# Reading a nanobody interface on YhbY

A leucine on one helix of YhbY, a bacterial RNA-binding protein involved in ribosome assembly, offers a greasy patch among polar and charged neighbours. Here a nanobody is modelled against that surface. Every structure and binding effect described is computed, and none has been measured.

Target sequence: MKLIAKQRQFLKGLGHSLKPVIQVGKDGLSESVLSSISKALDDHELIKINVLETADLDRKIAPQLLASAVNAEVVQTLGRKILLFRRNKKKPKIQLPDTPELKDTREK

Starting nanobody: QVQLQESGGGLVQAGGSLRLSCAAAGRTDSIKLMGWFRQAPGKEREFVGTMIWITGETYYADSVKGRFIISRDNAKNTVYLQMNSLKPEDTAVYYCAALARVPDTSGIRYYWGQGTQVTVSS

Residues are numbered sequentially along each chain, without an antibody numbering scheme. Each mutant changes only the nanobody and is compared with the parent sequence, the best design up to that point.

## The binding loops, from target Glu31 to Ala69

Arg109 in CDR3 rests against target Glu31. What does reversing its charge with Arg109Asp do?

Result: The change is predicted to weaken binding and is dropped. The mutant has no reliable placement on the target, plausibly because aspartate and Glu31 repel each other.

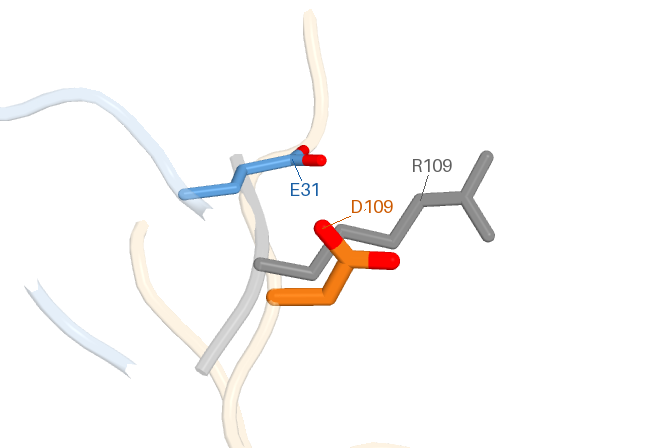
Arg109Asp, overlaid on the parent's pose, beside target Glu31, with the old side chain gray, the new one orange and target residues blue. Dashes in these pictures mark polar contacts in a single prediction; the text follows the consensus of the predictions, so the two can differ.

Tyr59 in CDR2 touches target Ile61 and Gln64. Ile108 in CDR3 lies against target Leu34 and Val70, with a backbone hydrogen bond to Ser35. How do Tyr59Val and Ile108Asn fare together?

Result: The pair is expected to hurt, so the parent stays. No dependable pose emerges. A polar amide may suit the Leu34 patch poorly, but either change could be responsible.

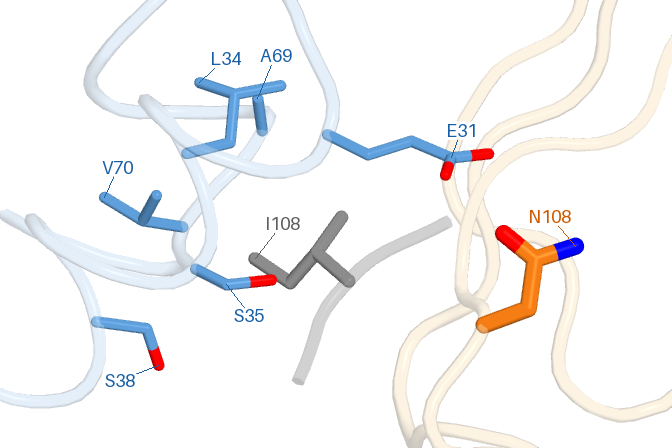
Ile108Asn, overlaid on the parent's pose, with target Leu34, Ser35 and Val70.

Lys32 in CDR1 only grazes target Ser68 and Ala69. Tyr110 in CDR3 hydrogen-bonds to the backbone of target Leu29, and lies against Glu31 while bonding to it through its own backbone. What follows from Lys32Asn with Tyr110Arg?

Result: Binding is predicted to strengthen greatly, and this mutant becomes the parent. Asn32 sits against target Ala69 and hydrogen-bonds to its backbone. Arg110 keeps the tyrosine's contacts while bringing positive charge near Glu31. Tyr59 gains target Leu65, whereas Leu99 loses Ala69 and Arg109 loses Glu31. This comparison alone cannot divide the credit.

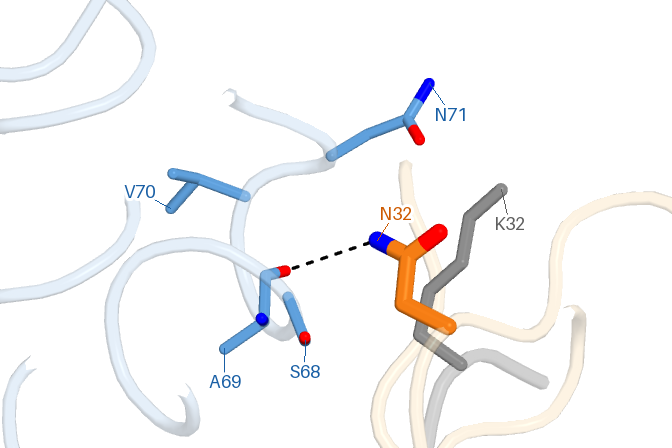
Lys32Asn with target Ser68, Ala69, Val70 and Asn71.

## The target's helical face

Ser106 in CDR3 nestles against target Ser38 and Lys39, bonding to Ser38 through its backbone and also hydrogen-bonding to Asp42. What happens with Ser106Lys?

Result: A large destabilization of the complex is predicted, and serine stays. The model cannot place the mutant with confidence. Lysine might pair with Asp42, but it is probably too long for this spot and would approach the like-charged Lys39.

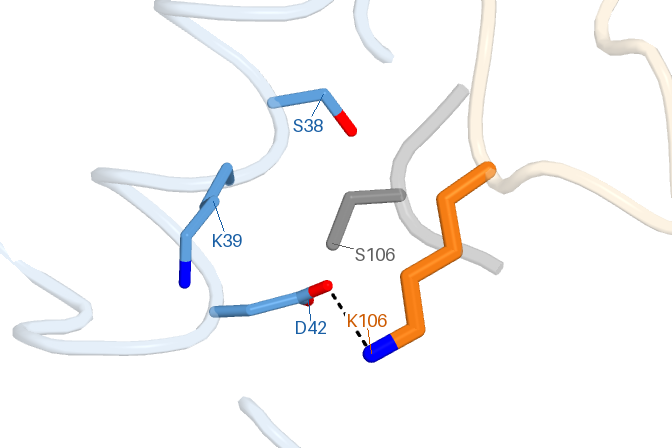
Ser106Lys with target Ser38, Lys39 and Asp42.

Leu99 in CDR3 meets target Leu34. How does the interface respond to Leu99Asp?

Result: This change is expected to hurt badly and is discarded. The binding arrangement becomes uncertain, likely because a carboxylate gives up water without finding a partner on leucine.

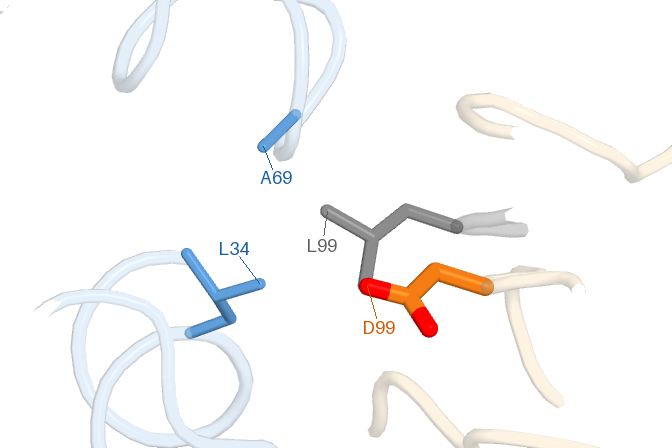
Leu99Asp with target Leu34 and Ala69.

Tyr59 now touches target Ile61 and Leu65, while Leu99 still meets Leu34. What about Tyr59Val with the uncharged Leu99Gln?

Result: Predicted binding is much weaker, so neither is kept. No trustworthy pose is found. Glutamine's polarity could be unwelcome beside Leu34, though the valine prevents a clean reading.

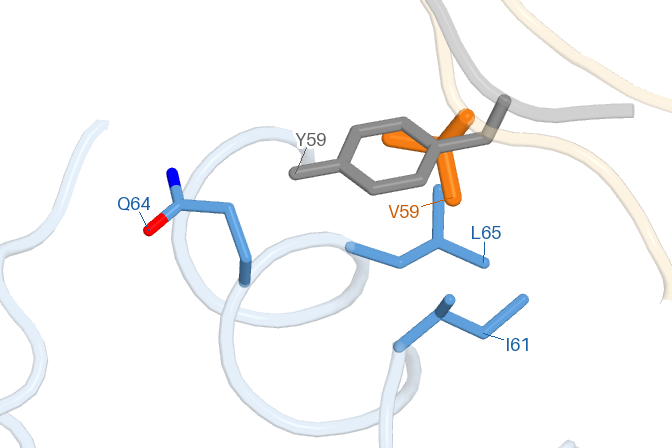
Tyr59Val with target Ile61, Gln64 and Leu65.

What if Tyr59Ala alone removes the ring that touches target Ile61 and Leu65?

Result: Predicted binding is essentially unchanged, and the parent keeps tyrosine. Ala59 still reaches Ile61, the nanobody's Leu33 picks up Leu65, and its Lys65 forms a salt bridge with target Asp58. The ring seems dispensable, perhaps because these contacts compensate.

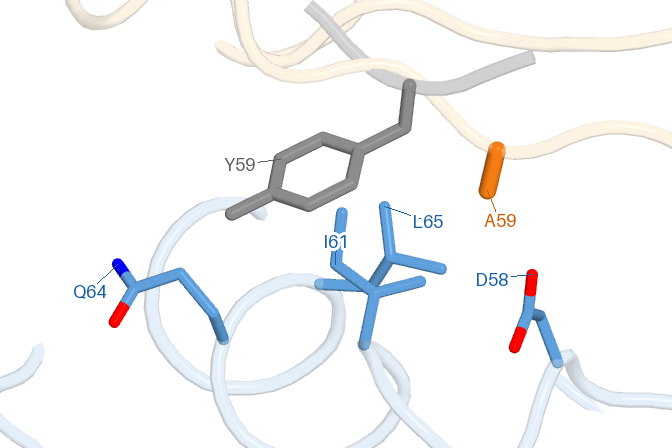
Tyr59Ala with target Asp58, Ile61, Gln64 and Leu65.

Asn32 lies against target Ala69 and hydrogen-bonds to its backbone. How does the similarly shaped replacement Asn32Asp compare?

Result: It is predicted to destabilize the complex severely and is set aside. The mutant lacks a well-defined pose. Asparagine's amide can donate a hydrogen bond to a backbone carbonyl, while charged aspartate cannot, which may explain the difference.

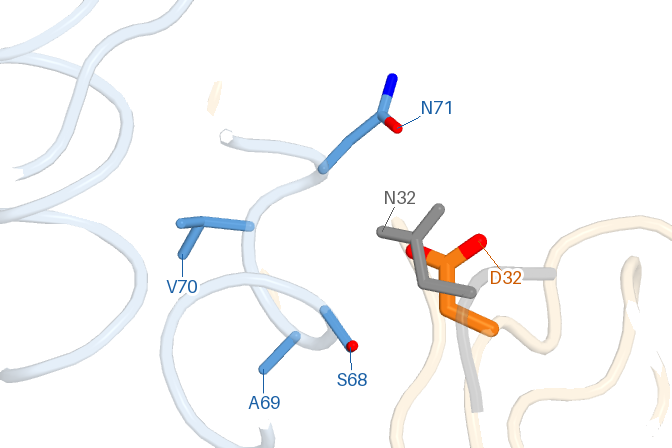
Asn32Asp with target Ser68, Ala69, Val70 and Asn71.

## CDR3 and CDR2 around the rim

Thr105 in CDR3 has no consistent contact with the target. What does Thr105Arg do there?

Result: The change is expected to hurt, and threonine remains. Arg105 finds no lasting partner either. The nanobody's Arg109 regains target Glu31, but its Arg101 loses a salt bridge with Asp42, suggesting an indirect effect through the loop.

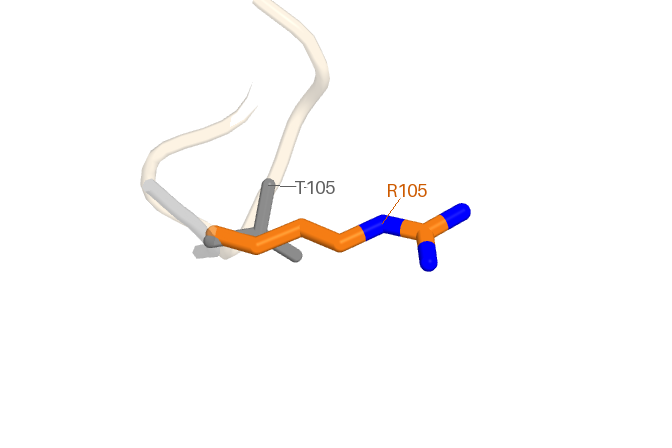
Thr105Arg, with no target residue close enough to be drawn.

Arg110 hydrogen-bonds to the backbone of target Leu29 and both touches and bonds to Glu31. What is the effect of Arg110Ser?

Result: Weaker binding is predicted, so arginine stays. Serine keeps the Glu31 contacts and adds a hydrogen bond there, and Tyr59 gains target Gln64, but the Leu29 bond disappears. Lost reach and lost positive charge may both matter.

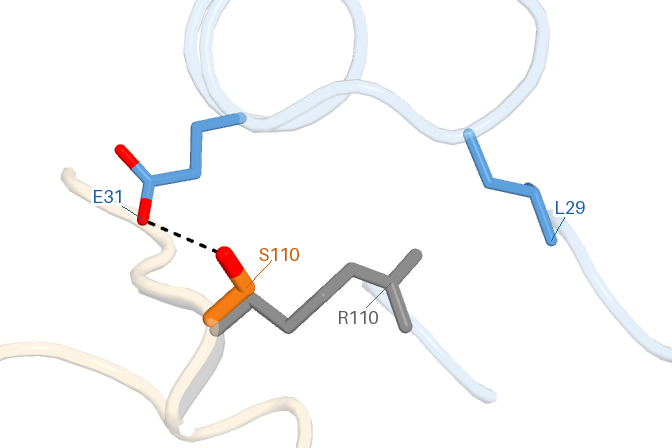
Arg110Ser with target Leu29 and Glu31.

Ile52 in CDR2 sits against target Gln64 and Ser68. How does Ile52Met fare?

Result: The change is predicted to stabilize the complex and enters the parent sequence. Met52 retains both neighbours and also reaches target Leu65. Its longer, flexible chain probably fits this nonpolar part of the helix better than branched isoleucine does.

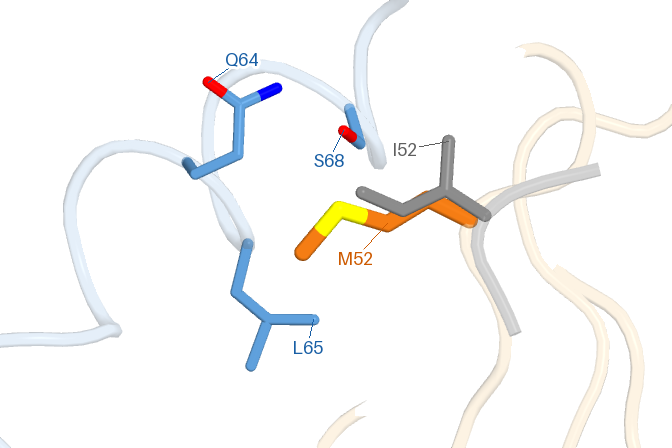
Ile52Met with target Gln64, Leu65 and Ser68.

## The target's Leu34 helix and its flanks

Ile108 touches target Leu34, Ser38 and Val70, with its backbone bonded to Ser35, while Tyr59 touches Ile61 and Leu65. What do Tyr59Val and Ile108Val do together?

Result: They are expected to hurt considerably, and both are dropped. Val59 keeps only Ile61. Val108 holds Leu34 and the Ser35 bond but loses Ser38 and Val70. Since alanine is tolerated at 59, the shorter side chain at 108 is a reasonable suspect, although Val59 is never tested alone.

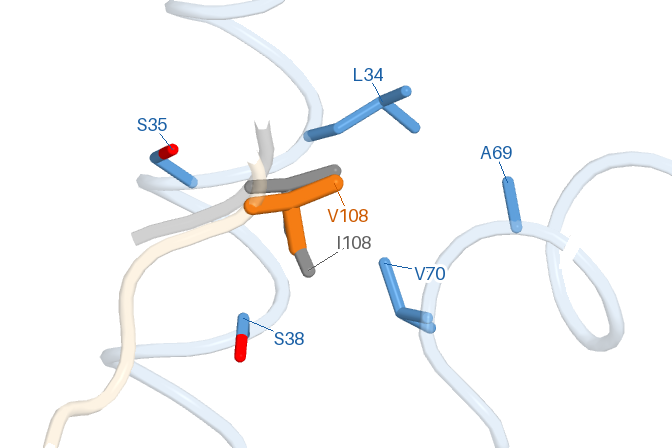
Ile108Val with target Leu34, Ser35, Ser38, Ala69 and Val70.

What happens when Ile108Thr alone replaces the side chain lying against target Leu34, Ser38 and Val70?

Result: A steep loss of binding is predicted, and isoleucine is retained. The mutant has no convincing docked position. Threonine is both shorter and more polar, so it probably covers this hydrophobic patch poorly.

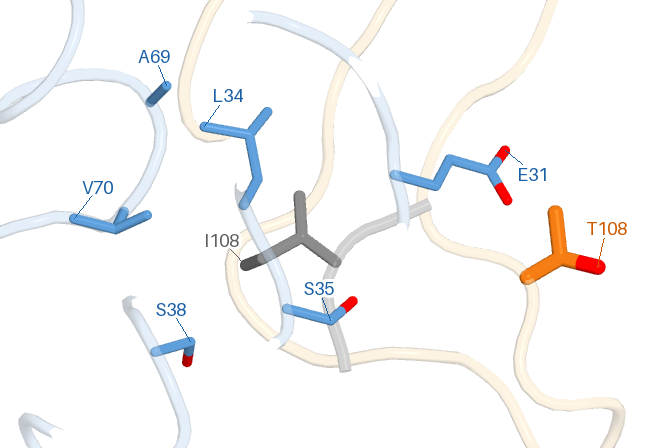
Ile108Thr, overlaid on the parent's pose, with target Leu34, Ser35, Ser38 and Val70.

Arg110 still bonds to the backbone of target Leu29 and engages Glu31. How does an imidazole ring compare, in Arg110His?

Result: The complex is predicted to be far less stable, so the parent stands. Histidine makes the same contacts, which therefore do not explain the loss. Like serine, it is mostly neutral, so arginine's charge near Glu31 may be what counts.

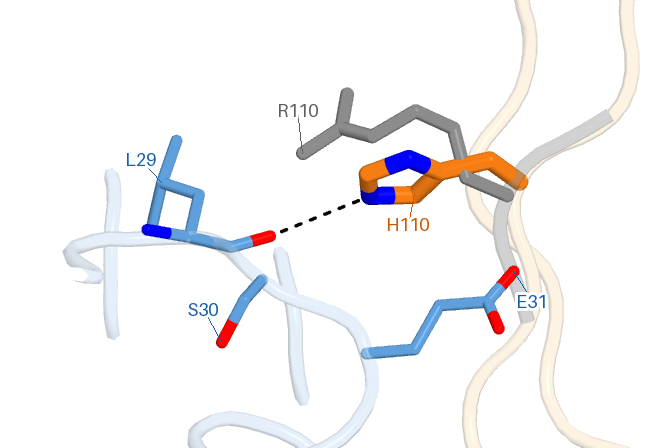
Arg110His with target Leu29, Ser30 and Glu31.

Gly107 in CDR3 only brushes target Ser35. What comes of adding a side chain with Gly107Ile?

Result: The change is expected to help and is carried forward. Ile107 also just skims Ser35, so the contacts offer no explanation. Replacing flexible glycine might steady the loop between Ser106 and Ile108.

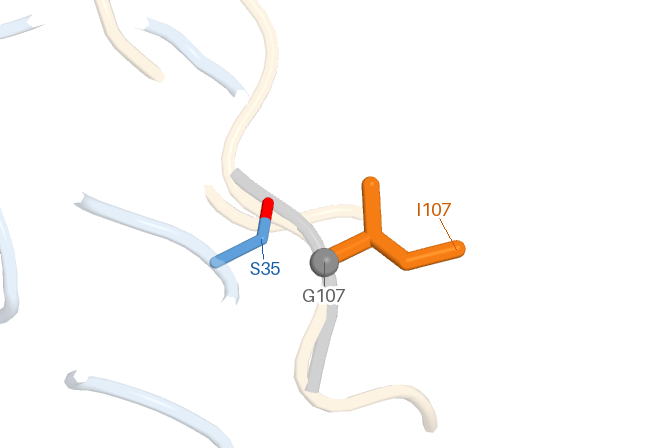
Gly107Ile with target Ser35.

Ser106 engages target Ser38, Lys39 and Asp42, while Ile108 engages Leu34, Ser35, Ser38 and Val70. What is the outcome of Ser106Asp with Ile108Arg?

Result: The pair is predicted to weaken binding sharply and is discarded. The model settles on no clear pose. Aspartate could repel Asp42 and arginine would put charge on a nonpolar patch, but their effects cannot be separated.

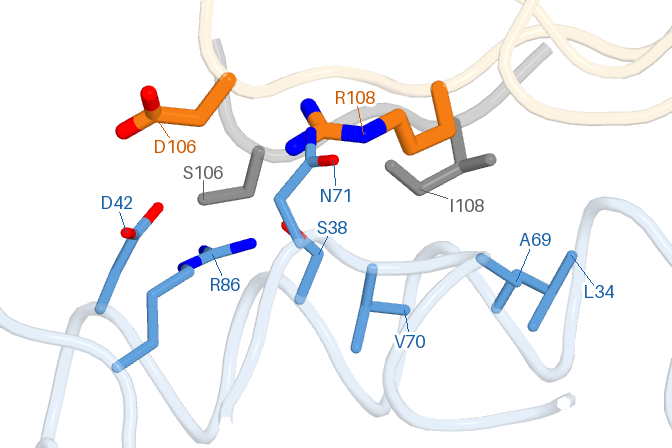
Ile108Arg and Ser106Asp with target Leu34, Ser38, Asp42 and Val70.

## The target's Ile61 helix and the neighbouring surface

In the present parent, Tyr59 lies against target Asp58 and Ile61. How does Tyr59Glu fare?

Result: It is expected to hurt a great deal, and tyrosine stays. Glu59 touches only Ile61, and the nanobody's Met52 loses its own contact with that residue. Given the tolerance for alanine, negative charge near Asp58 is a likelier cause than the missing ring.

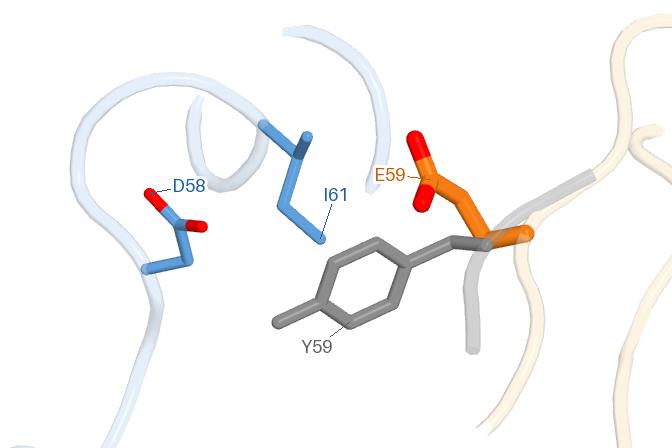
Tyr59Glu with target Asp58 and Ile61.

Asn32 still touches target Ala69 and bonds to its backbone. What does Asn32Lys, restoring the starting residue, do?

Result: Predicted binding falls steeply, so asparagine remains. Lysine merely skirts target Ser68, Ala69 and Asn71, without the hydrogen bond. The nanobody's Leu33 also loses Leu65, and Met52 loses Ile61. This reversal isolates position 32 and suggests that Asn32 contributes to the earlier gain alongside Arg110.

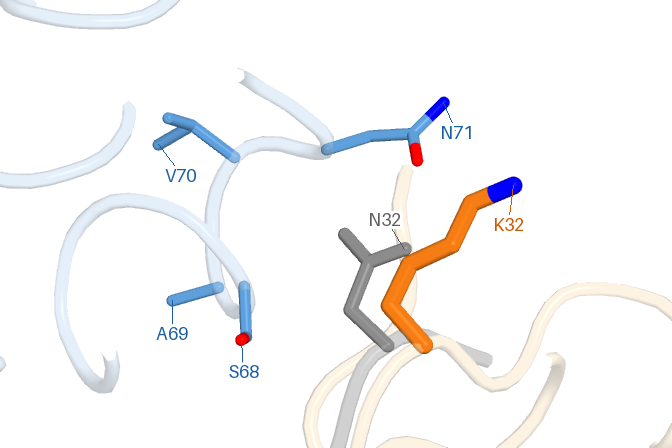
Asn32Lys with target Ser68, Ala69, Val70 and Asn71.

Leu99 meets target Leu34, and Arg109 makes only glancing contact with Glu31. What do Leu99Phe and Arg109Ser do together?

Result: They are predicted to destabilize the complex strongly, and neither is kept. Phe99 reaches target Leu29, Leu34 and Ala69, while Ser109 remains marginal at Glu31. In the nanobody framework, Phe37 gains target Leu29 and Phe47 gains Ile61 and Leu65. However, Asn32 no longer rests against Ala69, Leu33 loses Leu65 and Met52 loses Ile61. The larger ring may shift the nanobody, though the lost arginine could also matter.

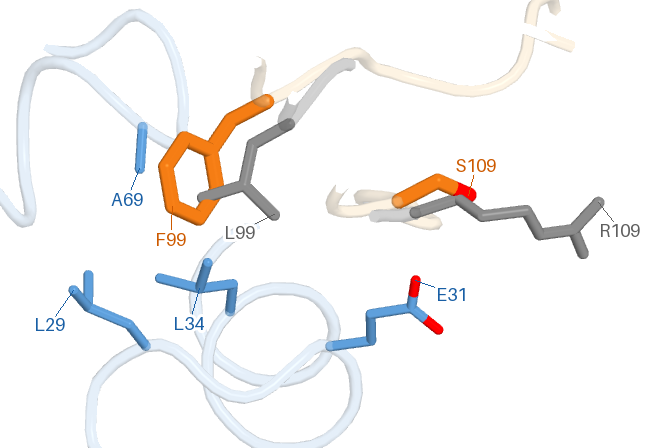
Leu99Phe and Arg109Ser with target Leu29, Glu31, Leu34 and Ala69.

## The whole interface

The best design carries Lys32Asn, Ile52Met, Gly107Ile and Tyr110Arg. It is predicted to bind much more strongly than the starting nanobody, with a confidently modelled interface.

Final nanobody: QVQLQESGGGLVQAGGSLRLSCAAAGRTDSINLMGWFRQAPGKEREFVGTMMWITGETYYADSVKGRFIISRDNAKNTVYLQMNSLKPEDTAVYYCAALARVPDTSIIRRYWGQGTQVTVSS

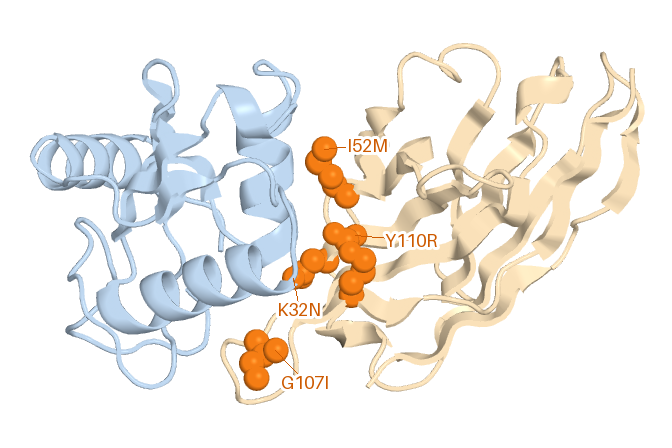
The final complex, with the target pale blue, the nanobody pale orange and side chains that differ from the start shown as orange spheres.

The predictions favor well-fitted aliphatic side chains on the target's nonpolar surface: Leu99 and Ile108 at Leu34, with Ile108 extending to Val70, and Leu33 and Met52 along the Leu65 helix. They also favor isoleucine over glycine at 107, for reasons the contacts leave open.

Around that core, they favor Asn32 bonding to the backbone of target Ala69, a small Ser106 bonding to Ser38 and Asp42, and a positive Arg110 beside Leu29 and Glu31. The final model also pairs the nanobody's Arg101 with target Asp42 and its Asp104 with Lys90, though neither is changed directly.

The predictions argue against acidic residues at nanobody positions 32, 59, 99 and 109, lysine at 32 or 106, arginine at 105, and a shorter, polar side chain at 108. They favor added contacts most clearly when the existing ones stay in place.